The target is the acyl carrier protein of bacterial citrate lyase. The site spans strands carrying L8, M18, R20, E32, H62 and V64, loops that include K5, D6 and G10 to E13, and R85 on a helix. Nothing here has been assayed: the structures and all effects on binding come from a model.

Target: MEIIKDALAGTLESSDVMVRIGPCDEPGIHLELESLVKQQFGNAIERVARETLAKLGVERAHVVIDDKGALECVLRARVQAAVMRAAEQTEIQWGAI

Starting nanobody: QVQLQESGGGLVQAGGSLRLSCTTSGLTLSRSFLSWFRQAPGEEREFVGAISGSDGYTDYADSVKGRFTISRDNAKNTFYLQMNSLKTEDTAVYYCAADSRGYSTSSRWTYYWGQGTQVTVSS

Co-folded model of the target and the binder:
Amino acid sequence: MEIIKDALAGTLESSDVMVRIGPCDEPGIHLELESLVKQQFGNAIERVARETLAKLGVERAHVVIDDKGALECVLRARVQAAVMRAAEQTEIQWGAI
Amino acid sequence: QVQLQESGGGLVQAGGSLRLSCTTSGLTLSRSFLSWFRQAPGEEREFVGAISGSDGYTDYADSVKGRFTISRDNAKNTFYLQMNSLKTEDTAVYYCAADSRGYSTSSRWTYYWGQGTQVTVSS
């Protein structure tokens, strides 16, 4: 999927994660992570996020993750929702034909 | 220079309504993720809700869902928190925040905070 607009998914509540995504002119995923559990789980959070983006075919994006202790399944869901919304203009144009 | 300023706080009776405003300068709301937070005395700052400046998508904390509504007016550089059916538990200092991309499309977002406005809900 191509990231064509800024989008968010999730909240900053306890046990949730907010994922923000936007277009990036530079190749690759430029990921910034803030997490309440960054020291212990930061590598796992980043890995899960990057795996999810790769499965969705995202090759370039600016991504910010603010984690408040989300389960991995919640993180995957928020990344997926953010991507789907950020690619929505391409899907909307495609679906509007 | 980016500035955020809350207004509209005050004293209100339980069951009442209040509308907070966050007036911004030095940022582009349509390129911002706009949030409301609150902090009661002796408590940690908690998330209330957020709005995407680009498409108006909103998400809320479970404790305020259905009672609070976030909106924005990009032309006025202002976003709002409409608080309905207020409870004494909603008493807090309310902060607006923006996570905004700077002046470059390849830059990461930059975080900015308001100074806070007191909301007091009496029984």

Numbering runs sequentially along each chain, not by an antibody scheme.

## Step 1: position 111

We change Y to Q at position 111 in CDR3, and the predicted grip loosens greatly. The tyrosine only grazes target L12, R20 and D66, so its contacts don't explain why the variant has no reliable pose. The starting nanobody remains the working design.

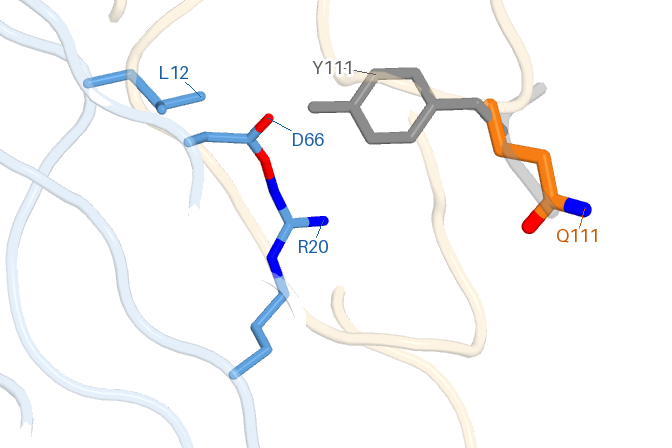
Y to Q at position 111, overlaid on the earlier pose near L12, R20 and D66, with the old side chain gray, the new orange and target residues blue. Only one of the repeated predictions is pictured each time, with dashes for its possible hydrogen bonds; the text goes by what most predictions agree on, which may be fewer bonds.

## Step 2: position 99

The predicted call for D to Q at position 99 in CDR3 is essentially no change. A salt bridge to target R20 becomes a hydrogen bond with packing, suggesting the charge is dispensable. We keep the aspartate.

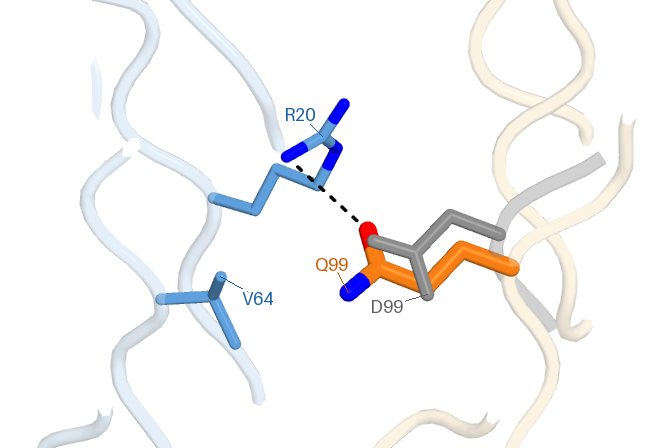
D to Q at position 99, with target R20 and V64.

## Step 3: positions 55, 99 and 107

Together, D to E at position 55, D to Y at 99 and S to F at 107 are predicted to disfavor binding strongly. The aspartates pair with target K5 and R20, while the serine just brushes H62. Added bulk may be the trouble, but the variant cannot be placed confidently and is dropped.

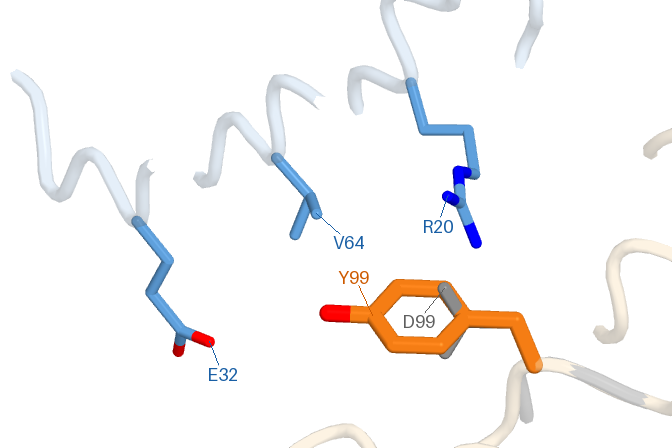
D to Y at position 99, overlaid on the earlier pose near target R20, E32 and V64.

## Step 4: positions 55 and 59

Against the working design, D to Y at position 55 with D to Q at 59 gives much looser predicted binding. In CDR2, D55 pairs with target K5 and D59 rests on T11. Tyrosine cannot keep that salt bridge, though without a dependable pose neither mutation can be singled out. Both are discarded.

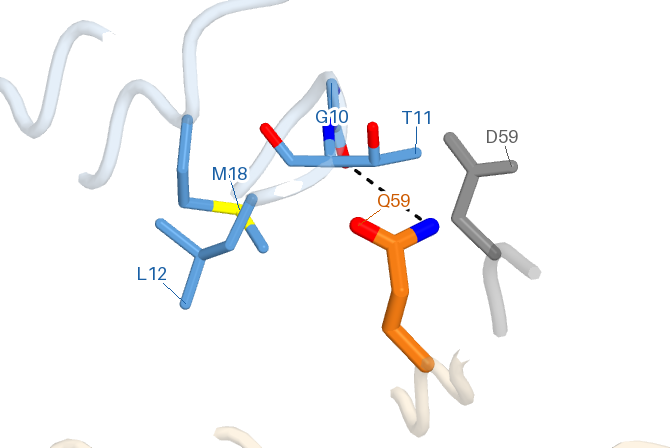
D to Q at position 59, with target G10, T11, L12 and M18.

## Step 5: positions 54 and 57

We change S to N at position 54 and Y to H at 57, and the modelled grip loosens. The serine hydrogen-bonds to the backbone of target D6, and the tyrosine lies against L8 and R85. Smaller, more polar histidine may cover that leucine poorly, but the pose is uncertain. Neither is kept.

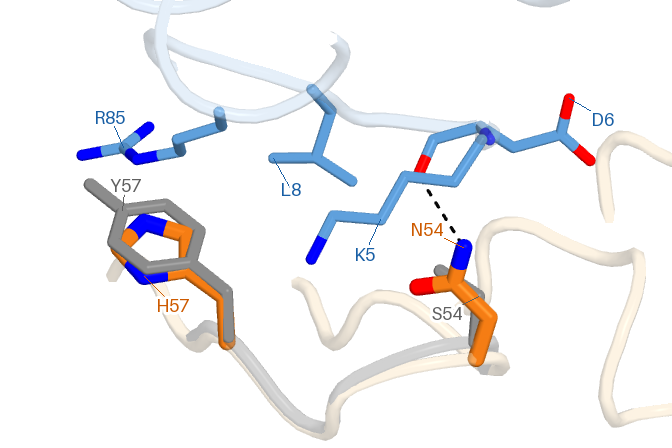
Y to H at position 57 and S to N at 54, with target K5, D6, L8 and R85.

## Step 6: position 109

The computed call for W to F at position 109 in CDR3 is a large loss. Tryptophan spreads across target R20, I21, G22, H62 and V64, and the variant finds no convincing pose. This particular design may depend on the larger ring, so it stays.

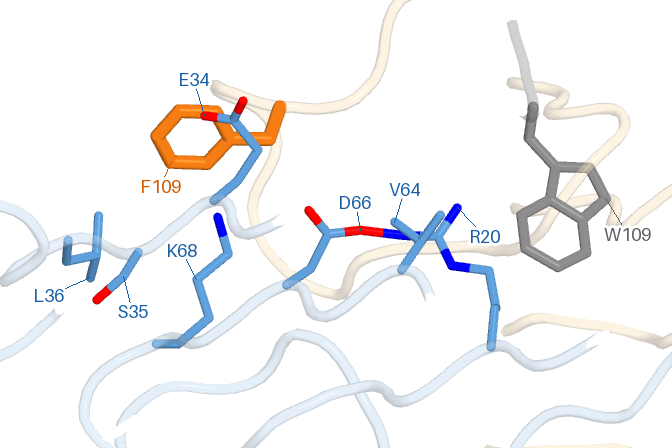
W to F at position 109, overlaid on the earlier pose near target R20, V64, D66 and neighbors.

## Step 7: positions 31, 33 and 52

As a set, R to Y at position 31, F to Y at 33 and S to N at 52 appear to disfavor binding heavily in the model. In CDR1, R31 pairs with target D6, and F33 covers D6, A7, L8 and R20; S52 in CDR2 also meets L8. Larger polar groups may suit that leucine poorly, but no trustworthy pose emerges and we drop the set.

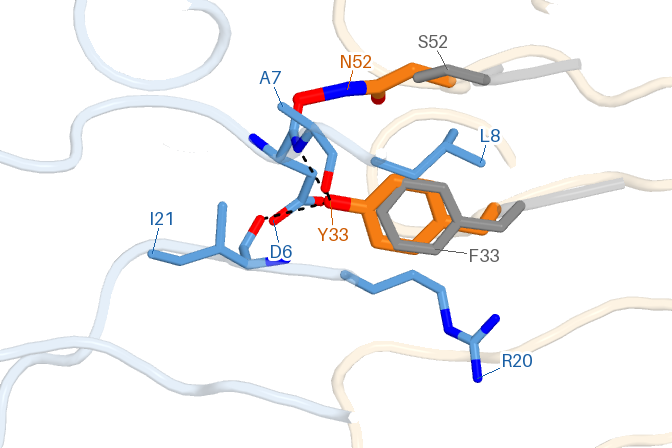
F to Y at position 33 and S to N at 52, with target D6, A7, L8, R20 and I21.

## Step 8: positions 31, 52 and 109

Relative to the working design, R to T at position 31, S to W at 52 and W to Y at 109 produce far looser predicted binding. Threonine cannot form the salt bridge to target D6, tryptophan may crowd L8, and tyrosine offers V64 a smaller ring. With the pose unresolved, these remain guesses, and none is retained.

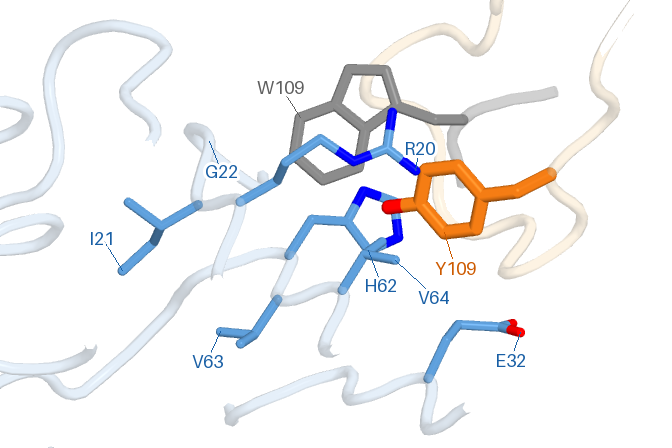
W to Y at position 109, with target R20 to G22, E32 and H62 to V64.

## Step 9: positions 107, 109 and 111

We change S to G at position 107, W to F at 109 and Y to E at 111, and the predicted grip slackens sharply. Of the original residues, only W109 packs substantially on the target. Its replacement already costs the pose in step 6, which could suffice to explain the same result here. The working design stands.

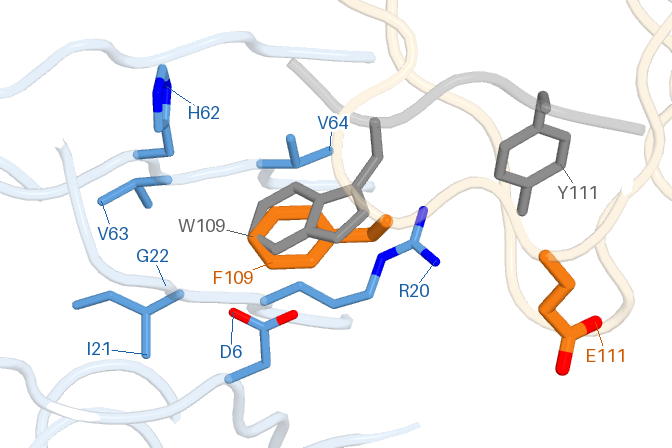
W to F at position 109 and Y to E at 111, with target D6, R20 to G22 and H62 to V64.

## Step 10: positions 57, 99 and 105

The predicted call for Y to F at position 57, D to L at 99 and T to S at 105 is a large gain. F57 keeps the packing on target L8 and R85, and S105 merely skims D25 and H62. L99 trades the R20 salt bridge for packing on R20 and V64. Leucine plausibly suits valine and arginine's aliphatic stem, though its contribution is not isolated. All three enter the working design.

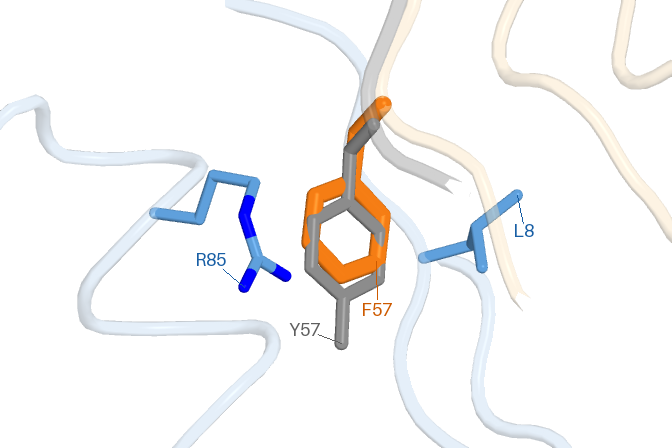
Y to F at position 57, with target L8 and R85.

## Step 11: positions 31, 52 and 55

Taken together, R to L at position 31, S to P at 52 and D to N at 55 strongly disfavor predicted binding. Residue 31 hardly reaches target D6 before or after, and proline still meets L8, but asparagine forfeits the K5 salt bridge. Binder S54, F57 and D59 also lose contacts, suggesting that CDR2 has shifted. We discard the set.

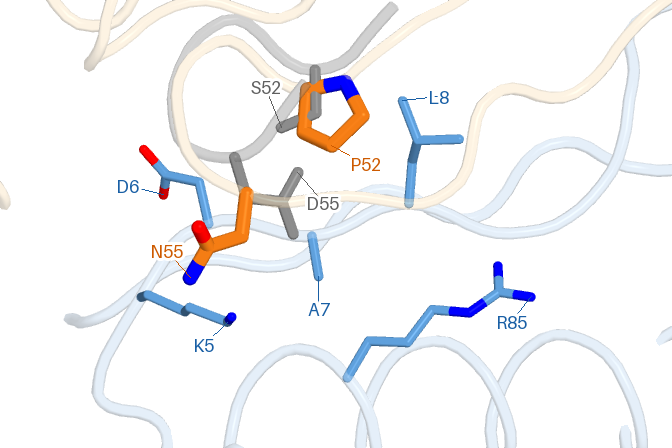
S to P at position 52 and D to N at 55, with target K5 to L8 and R85.

## Step 12: position 59

Compared with the working design, D to Q at position 59 produces tighter predicted binding. Aspartate rests on target T11 and hydrogen-bonds to the G10 backbone; glutamine instead packs on L8 and G10. A longer, neutral side chain probably sits better beside the leucine. We carry it forward, and suspicion for step 4 shifts toward Y55, although the background differs.

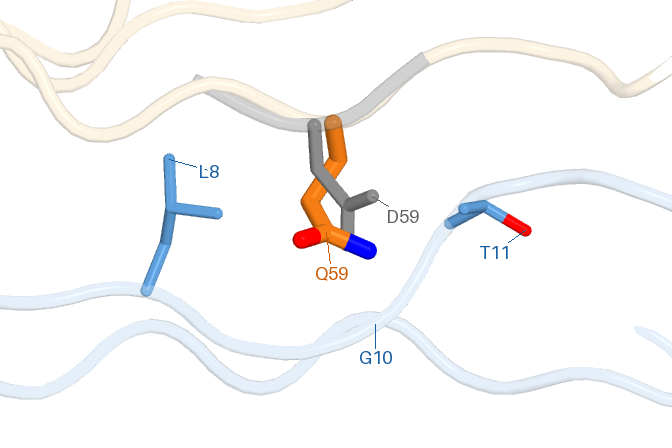
D to Q at position 59, with target L8, G10 and T11.

## Step 13: positions 57 and 111

We change F to Y at position 57 and Y to Q at 111, and the modelled grip tightens. The restored hydroxyl hydrogen-bonds to target R85 while the ring keeps its packing, and binder Q59 gains contact with T11. Q111 gives up hydrogen bonds that Y111 has by now formed with target R20 and D66. Credit cannot be divided, but the mutation so costly in step 1 is tolerated here. Both are kept.

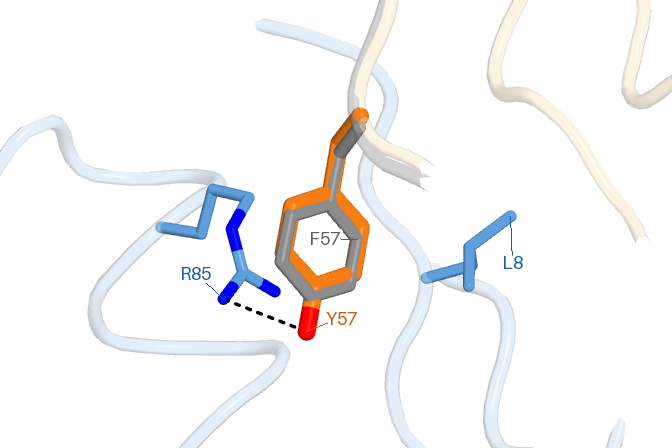
F to Y at position 57, with target L8 and R85.

## Step 14: position 57

The computed call for Y to R at position 57 is a large loss. Arginine still touches target R85, but loses the hydrogen bond and the packing on L8. Repulsion between the positive charges and an uncovered leucine are the likely costs. Tyrosine stays.

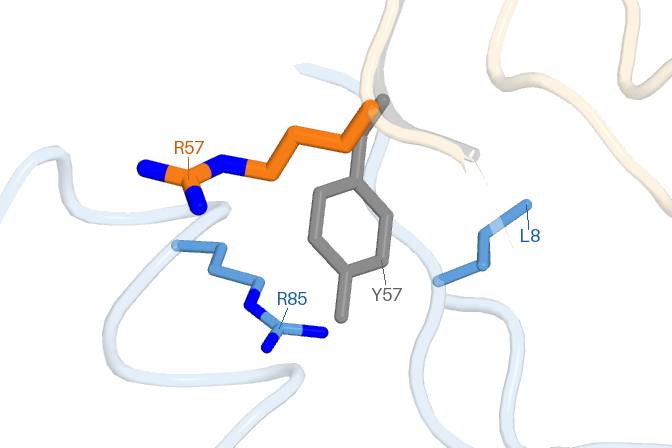
Y to R at position 57, with target L8 and R85.

## Step 15: position 109

On its own, W to F at position 109 appears about neutral for predicted binding. Phenylalanine keeps target H62 and V64 and adds I21 and G22, while binder S52 and R101 lose contacts with L8 and P23. The contrast with step 6 suggests that the need for tryptophan depends on the surrounding design. We keep W109.

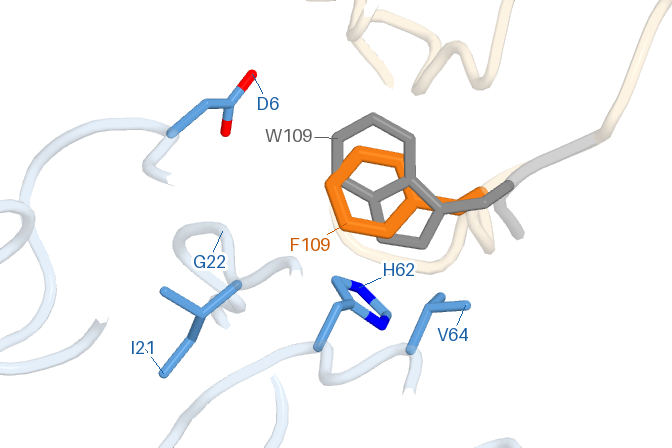
W to F at position 109, with target D6, I21, G22, H62 and V64.

## Step 16: positions 52, 57 and 99

Against the working design, S to G at position 52, Y to H at 57 and L to N at 99 give much weaker predicted binding. The first two original residues pack on target L8, and the leucine on R20 and V64. Smaller or more polar replacements may thin both patches, but no firm pose is found. None is adopted.

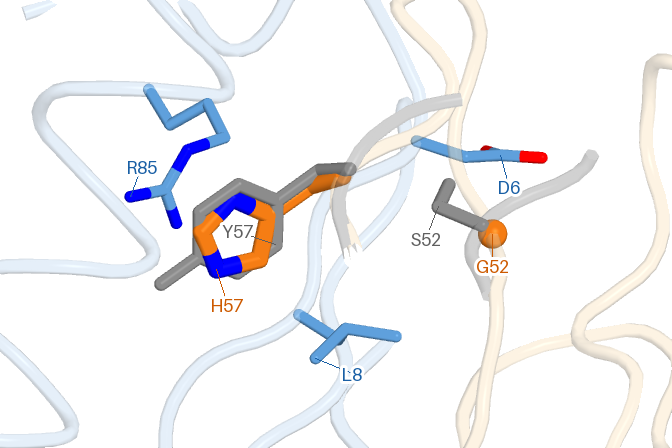
Y to H at position 57 and S to G at 52, overlaid on the earlier pose near target D6, L8 and R85.

## Step 17: positions 33, 52 and 99

We change F to K at position 33, S to H at 52 and L to N at 99, and the predicted grip loosens drastically. Lysine would put positive charge where the ring covers target L8 and R20, and the other mutations alter packing on L8 and V64. The pose is too uncertain to apportion blame, and we drop all three.

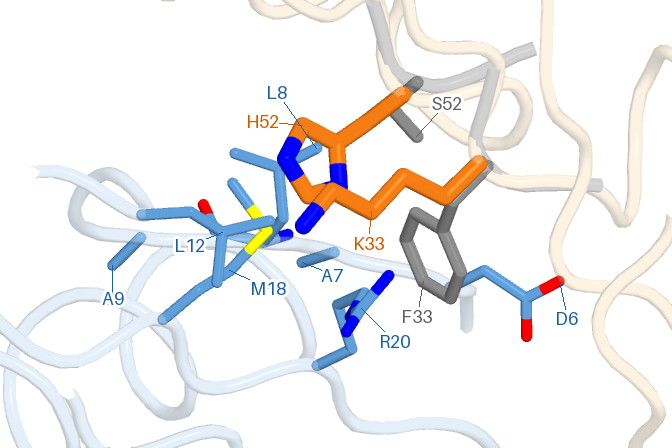
F to K at position 33 and S to H at 52, with target D6 to A9, L12, M18 and R20.

## Step 18: position 54

The predicted call for S to A at position 54 is little or no change. Alanine loses the hydrogen bond to the backbone of target D6, so that bond seems to contribute little. Serine stays.

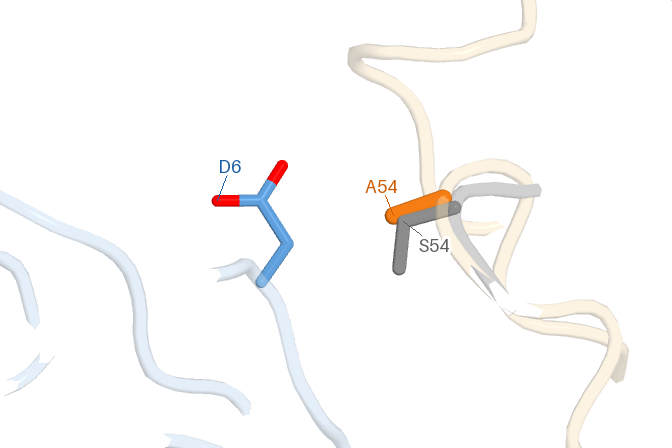
S to A at position 54, with target D6.

## What the target wants

The best design comes from step 13, with a confidently modelled interface and far better predicted binding than the start. It differs from the start by Q59, L99, S105 and Q111.

Final nanobody: QVQLQESGGGLVQAGGSLRLSCTTSGLTLSRSFLSWFRQAPGEEREFVGAISGSDGYTQYADSVKGRFTISRDNAKNTFYLQMNSLKTEDTAVYYCAALSRGYSSSSRWTQYWGQGTQVTVSS

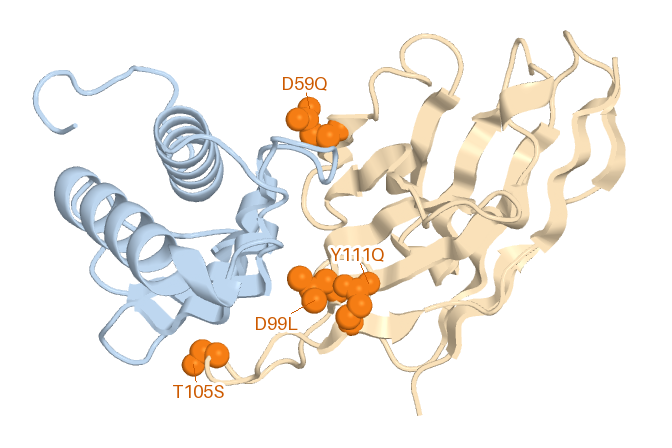
The final complex, target pale blue and binder pale orange, with side chains that differ from the start as orange spheres.

The predictions favor nonpolar cover for the target's strands. Around target L8, that means aromatic rings at binder positions 33 and 57, a small serine at 52 and neutral glutamine at 59. Target V64 takes leucine at 99, which also meets R20, and an aromatic at 109, with tryptophan the safer choice across backgrounds. Framework F37 and F47, never varied, cover target L12.

Salt bridges complete the interface: binder D55 with target K5, and the untested R101 and R108 with D6 and E32. The predictions argue against positive charge facing R85 and, less cleanly because those mutations come in groups, against replacing D55, enlarging S52 or putting polar groups at 33. Positions 109 and 111 show that a mutation's predicted effect can change with the design around it.